# Fitting a Helical Minibinder to the Magnesium Transporter CorA

The surface covered by this binder was a long, mostly hydrophobic strip of helices on CorA, a magnesium transporter from Actinomycetota. The binder, 74 residues long, laid two helices of its own against that strip.

Target sequence: MSQVSNRLNRVMKSLTSWGAIILVPTLIAGIYGMNFRHMPELSWRFGYPFALGAMAITAGALYVAFKRRDWL

Starting binder sequence: DKEAILEVLEFLEISAEIIKKKVKKALKVIREELKKHPDEAKYIKKKEKEVKEFSAFHLGPIATAYNIVAAHLQ

The two are predicted to dock like this:
């Protein structure tokens, strides 16, 4: 039980962590994709860089947080 | 702008590949553990179900987001 539990637990933690890292940017991309057609002209210049920046920051923050906890 | 849209689409494709790769690796470990510990088959098969549900839970939204963003290339 213990060796099975340890190896399996590590794989499950890694899988869950990568899922979390990817889920948030995926939702941001979907939300911005739905709203791009209604953005004001100035917001269009910042809309794409803001979405890309938000995706990168959230993915990076989650990656660092999980790496510090050895969940990856 | 087209360039930004294409970058988002590439990210979503890479994200799907990461999920698929991690799921494939997890299922491989599960099959190996099932062979080594058949007396624990119920526990190990429960984890297999969790991995399959995880795969559907993440790949579905990625595909949906991909289609939504790709519609802007028209």
């Amino acid at each position: 039980m213990s060796q099975v539990s340890n190896r399996l637990n590590r794989v499950m933690k890694s899988l869950t962590s990568w899922g979390a890292i990817i889920l948030v940017p995926t939702l941001i991309a979907g939300i911005y994709g739905m709203n791009f057609r209604h953005m004001p002209e100035l917001s269009w210049r910042f809309g794409y860089p803001f979405a890309l920046g938000a995706m990168a920051i959230t993915a990076g923050a989650l990656y660092v947080a999980f790496k510090r906890r050895d969940w990856l | 702008d087209k360039e930004a849209i294409l970058e988002v689409l590439e990210f979503l494709e890479i994200s799907a590949e990461i999920i698929k790769k991690k799921v494939k690796k997890a299922l491989k470990v599960i099959r190996e553990e099932l062979k080594k510990h058949p007396d624990e088959a119920k526990y190990i098969k429960k984890k297999e179900k969790e991995v399959k549900e995880f795969s559907a839970f993440h790949l579905g939204p990625i595909a949906t987001a991909y289609n939504i963003v790709a519609a802007h290339l028209q």

The strip ran from target V4 and the positively charged R7, past W18, I22 and T26, to F36, with Y48, L52 and M55 alongside. All structures and effects on binding described here came from computation, not experiment. Each mutant was made from, and compared with, the best design up to that point, called the reference. Mutations always name binder residues.

## 1. E7S

Binder E7, in the first helix, only grazed target L52. When serine was modeled there, the stability of the complex was essentially unaffected, and the reference was kept. S7 did settle against L52, but so small a side chain probably buried little surface.

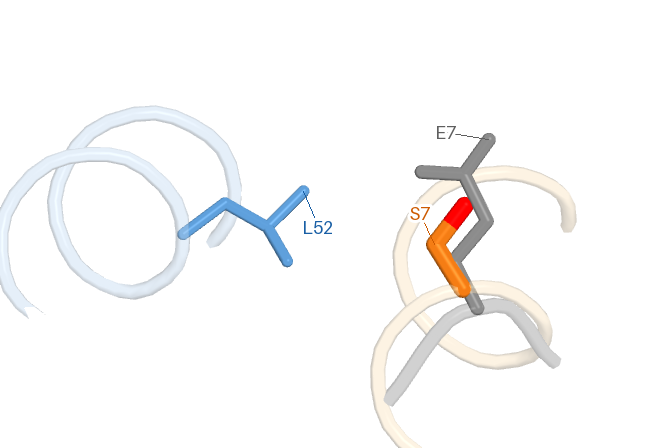
E7S beside target L52, with the old side chain gray, the new one orange and target residues blue. In every panel, a dashed line is a polar contact in that particular model; the text follows the consensus of the predictions, so the two can differ.

## 2. E33F

Binder E33, late in the first helix, lay against target V4 and formed a salt bridge with R7. The E33F mutant was assessed against the reference, and its predicted binding was about equivalent. F33 contacted target V4, R7 and L8, and binder Y43 reached target S5, but binder V29 and I30 lost their contacts. The new packing may have just offset these losses and the missing salt bridge.

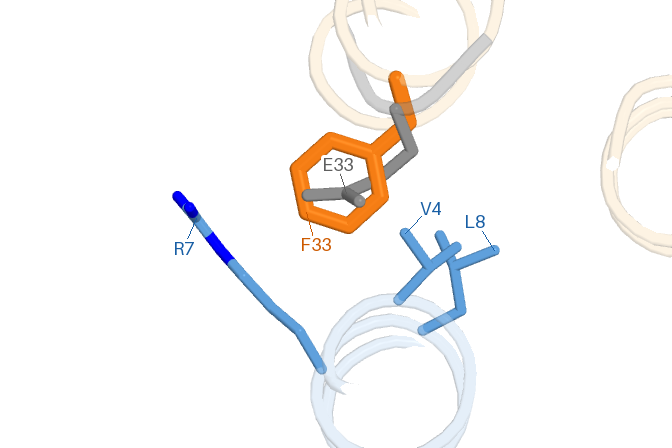
E33F with target V4, R7 and L8.

## 3. E7L

Leucine next replaced binder E7, the glutamate at the edge of target L52. Of the mutant and the reference, neither was predicted to be the better binder. L7 found no lasting contact, so a hydrophobic neighbor did not guarantee packing.

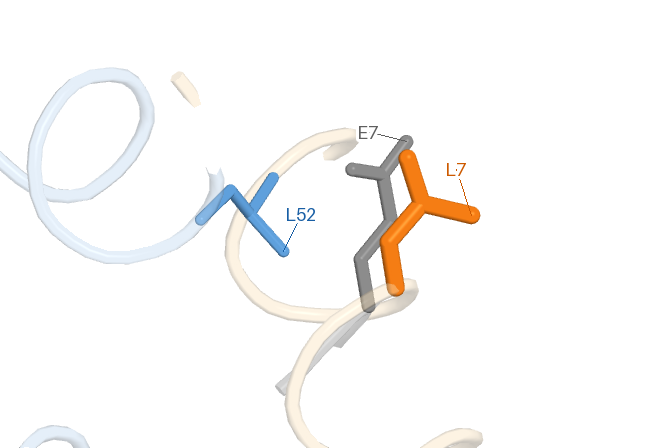
E7L near target L52.

## 4. I5T

Binder I5, near the start of the first helix, rested on target Y48. Modeling I5T left the complex about as stable as before. The smaller, polar threonine no longer held the ring, which suggested that this contact contributed little.

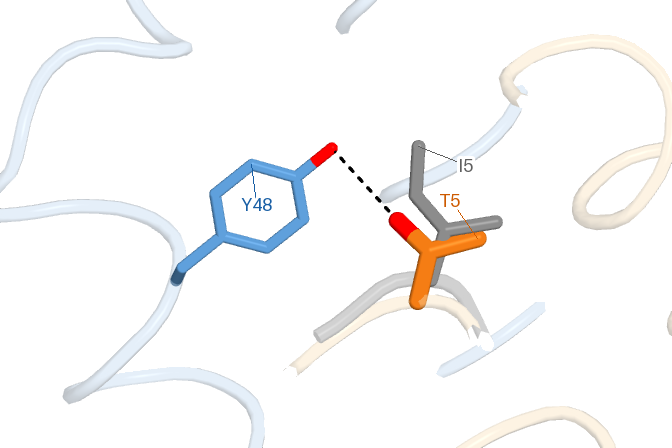
I5T near target Y48.

## 5. E40K

Binder E40, in the loop between the helices, brushed target M1. The charge-reversed mutant E40K was judged equivalent to the reference in predicted binding. Lysine made the same glancing contact, and charge probably mattered little at this fringe.

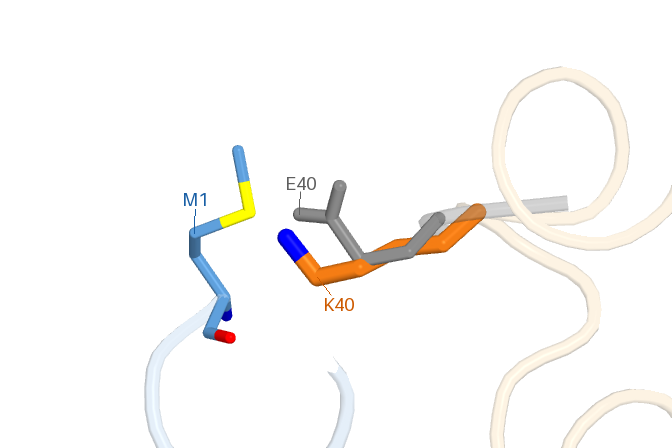
E40K beside target M1.

## 6. S15G

Binder S15, midway along the first helix, sat against target I22. Between S15G and the reference, the better predicted binder was the mutant, which became the new reference.

G15 hardly reached I22. Binder E7 gained packing on target L52, while binder I18 and I30 lost contact with target I22 and L8, respectively. These changes did not readily explain the gain, though removing a hydroxyl from a hydrophobic surface may have helped.

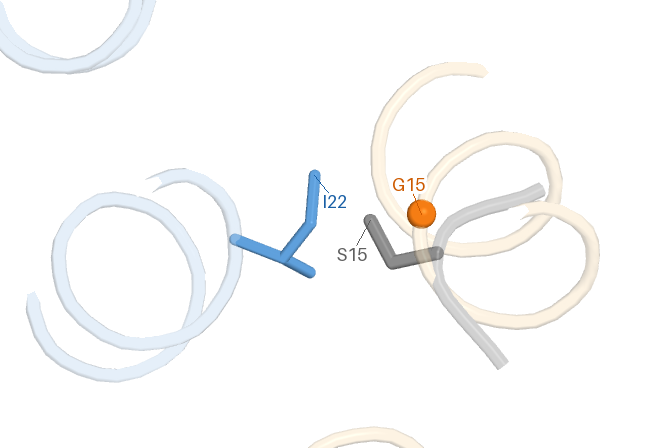
S15G opposite target I22.

## 7. A65I

Binder A65, in the second helix, lightly touched target T26 and G30. When A65I was modeled, the complex was neither stabilized nor destabilized appreciably. I65 packed against target T26, A29 and G30, and binder I30 regained target L8. Why the fuller packing brought no benefit was unclear.

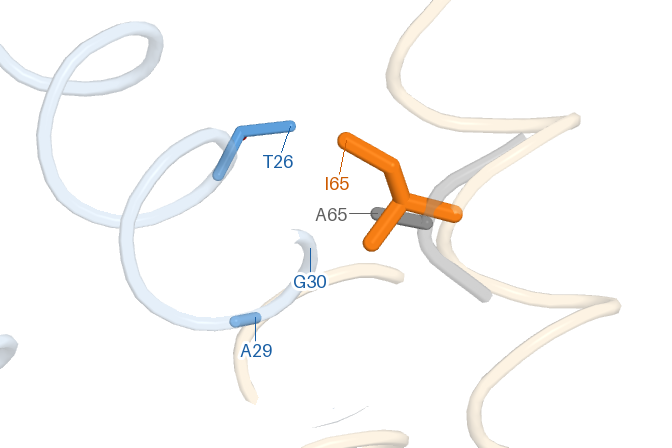
A65I with target T26, A29 and G30.

## 8. P61K

Binder P61 lay within the second helix, just within reach of target T26. The P61K mutant was evaluated, and its predicted binding was better. It replaced the reference, carrying S15G with it.

K61 lay against target L23, and binder F11 gained contact with target A56. Lysine's hydrocarbon stem can cover a leucine while its charged tip stays exposed. Replacing proline also restores a backbone hydrogen-bond donor, so a more regular helix may have contributed.

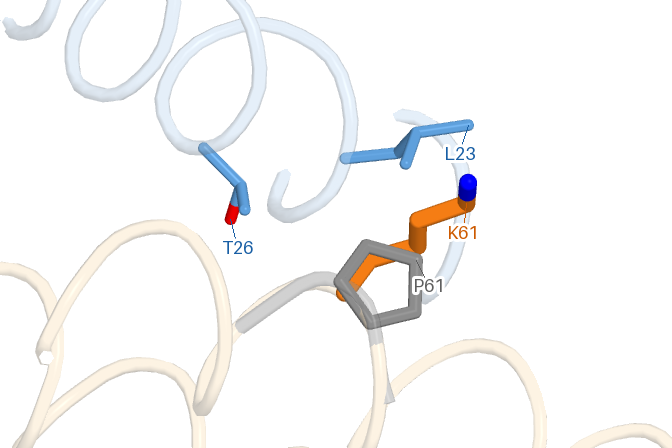
P61K with target L23 and T26.

## 9. K46E

Binder K46, early in the second helix, had no persistent contact with CorA. Neither K46E nor the reference emerged as the better predicted binder. Glutamate also stayed clear of the target, which probably explained why the reversed charge was tolerated.

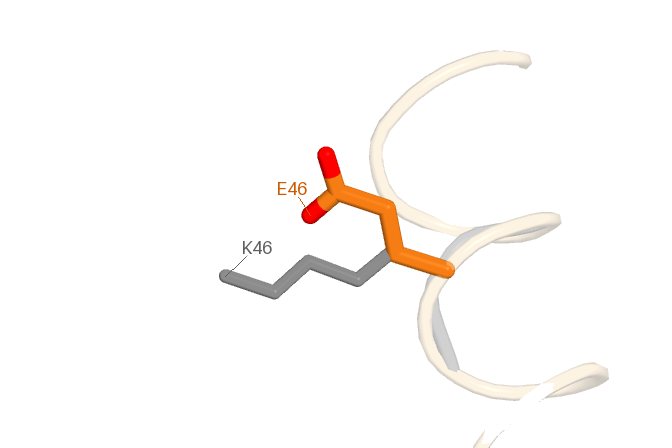
K46E, with no target residue close enough to be drawn.

## 10. H37R

Binder H37, in the connecting loop, leaned on target V4. With H37R, the modeled complex remained about equally stable. Arginine kept that contact, and binder K47 picked up target L8. Either side chain apparently covered the valine adequately.

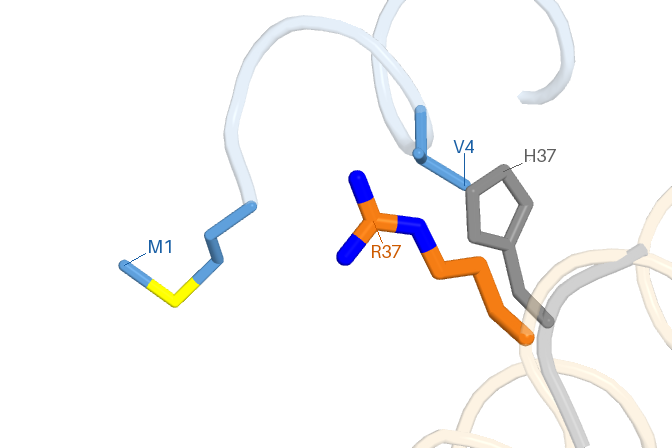
H37R with target M1 and V4.

## 11. L12W

Binder L12, in the first helix, packed against target T26 and A29. Compared with the reference, L12W was predicted to bind worse, and leucine was retained.

W12 hydrogen-bonded to target T26 and reached M55, but no longer touched A29. Some contacts formed elsewhere, while binder F11, I62 and I68 lost target A56, T26 and G33, respectively. The bulky ring probably displaced neighboring packing at a cost that its hydrogen bond could not repay.

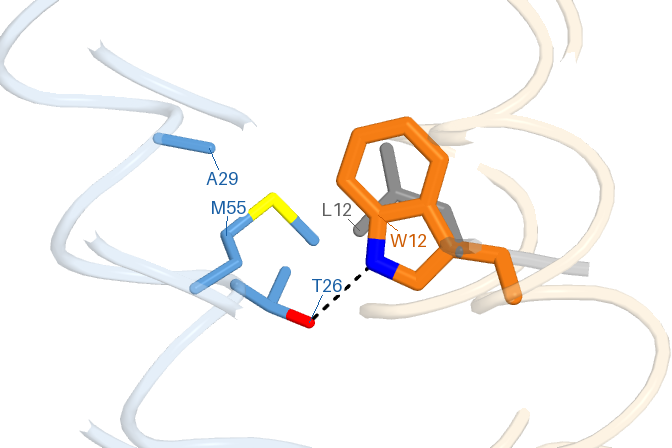
L12W with target T26, A29 and M55.

## 12. V29I

Binder V29, in the first helix, contacted target R7 and V11. Of V29I and the reference, the mutant was the better predicted binder, so I29 joined G15 and K61 in the reference.

Isoleucine kept the same partners. Binder Y43 gained packing and a hydrogen bond with target S5, and binder K47 met target L8. The added methylene may have subtly improved the seating of this end of the binder.

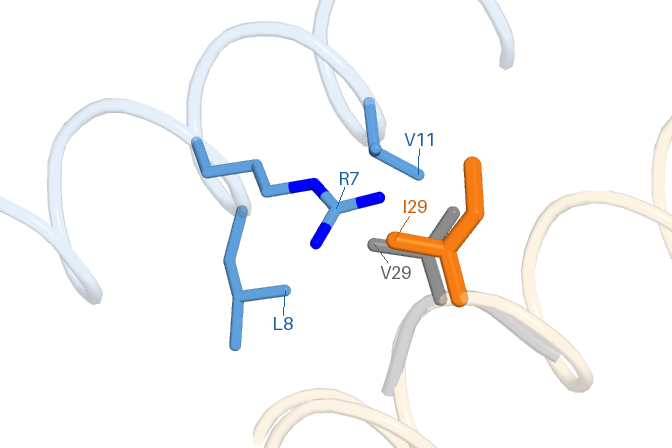
V29I with target R7, L8 and V11.

## 13. V51Y

Binder V51, in the second helix, rested on target M12 and L15. Modeling V51Y left the stability of the complex little changed. Y51 kept both partners, reached target V11 and hydrogen-bonded to the backbone of L8. Among other shifts, binder K47 replaced Y43 in hydrogen-bonding to target N9. The site evidently had room for a ring but gained little from one.

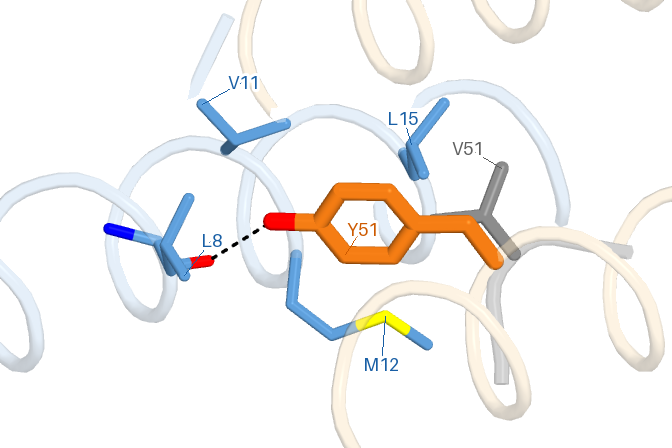
V51Y with target L8, V11, M12 and L15.

## 14. K36P

Binder K36, at the end of the first helix, placed its positive charge near that of target R7. The K36P mutant was judged far worse than the reference in predicted binding and was discarded.

P36 had no stable target contact. Binder H37, Y43 and F11 lost target V4, L8 and A56, respectively, although other contacts appeared. Proline probably distorted the helix end and adjoining loop, outweighing any relief of charge repulsion.

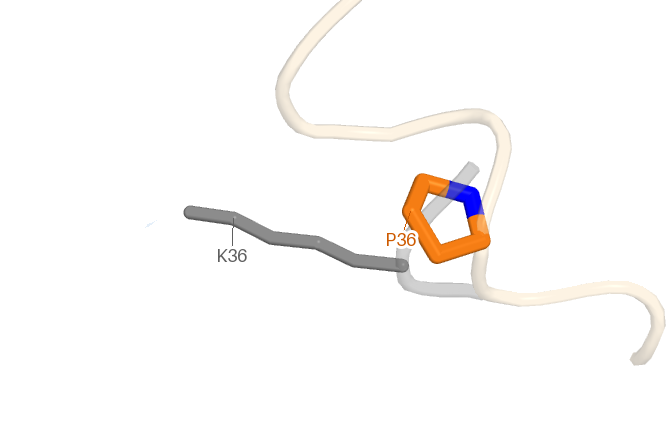
K36P, with the old binder superimposed on the new pose and no target residue close enough to be drawn.

## 15. V51A

Alanine next replaced binder V51, which packed against target M12 and L15. Predicted binding favored neither the mutant nor the reference. A51 only skimmed the two residues. Together with V51Y, this suggested that side-chain size mattered little here.

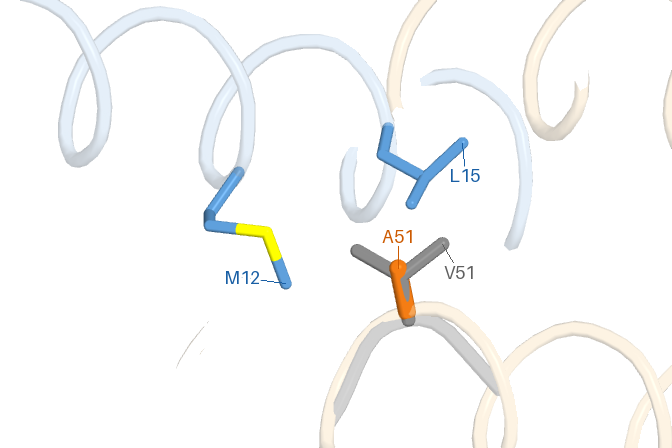
V51A with target M12 and L15.

## 16. H72L

Binder H72, near the end of the second helix, hydrogen-bonded to the backbone of target G33 and contacted F36 and R37. When H72L was modeled, the complex was largely unaffected, and the reference stood. Leucine gave up the hydrogen bond and R37, kept F36 and reached target Y48, plausibly an even exchange.

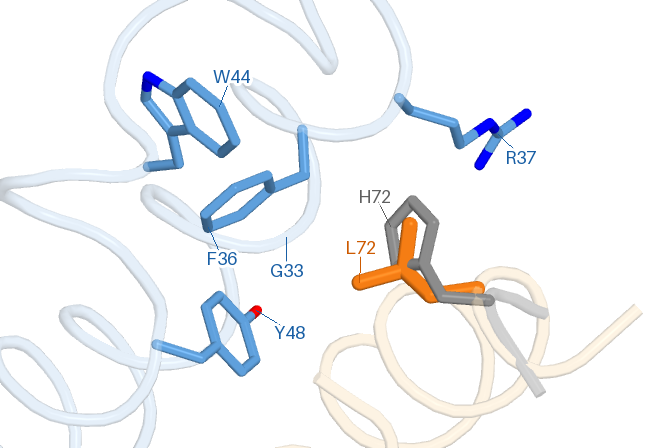
H72L with target G33, F36, R37, W44 and Y48.

## What CorA wants from a binder

The best design was S15G/P61K/V29I. Its predicted binding was far better than that of the starting design, and its interface was modeled with confidence.

Final binder sequence: DKEAILEVLEFLEIGAEIIKKKVKKALKIIREELKKHPDEAKYIKKKEKEVKEFSAFHLGKIATAYNIVAAHLQ

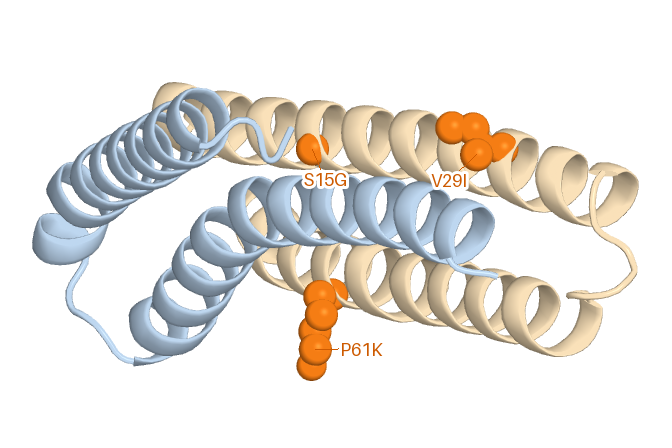
The final complex, with CorA pale blue, the binder pale orange and the side chains changed from the start as orange spheres.

The modeled interface was mainly hydrophobic. Binder V8, F11 and L12 covered the patch containing target P25, T26, A29 and M55, while binder I18, I19 and K22 met target W18 and I22. From the second helix, F54, F57, H58 and I62 followed the target from L15 to T26, and I68 and V69 continued beyond it. Binder Y43 hydrogen-bonded to target S5 and N9, and binder E32 and E33 paired with target R7. Most of these positions were never mutated, so their importance was inferred from structure alone.

The predictions favored glycine over serine at binder position 15, facing target I22, and isoleucine over valine at 29, against target R7 and V11. At 61 they favored lysine, whose long stem reached target L23, over proline. They were largely indifferent to the substitutions tried at binder positions 5, 7, 33, 37, 40, 46, 51, 65 and 72, even those that added contacts. They argued against replacing leucine at 12 with bulky tryptophan and, most strongly, against proline at 36, where the first helix meets the loop.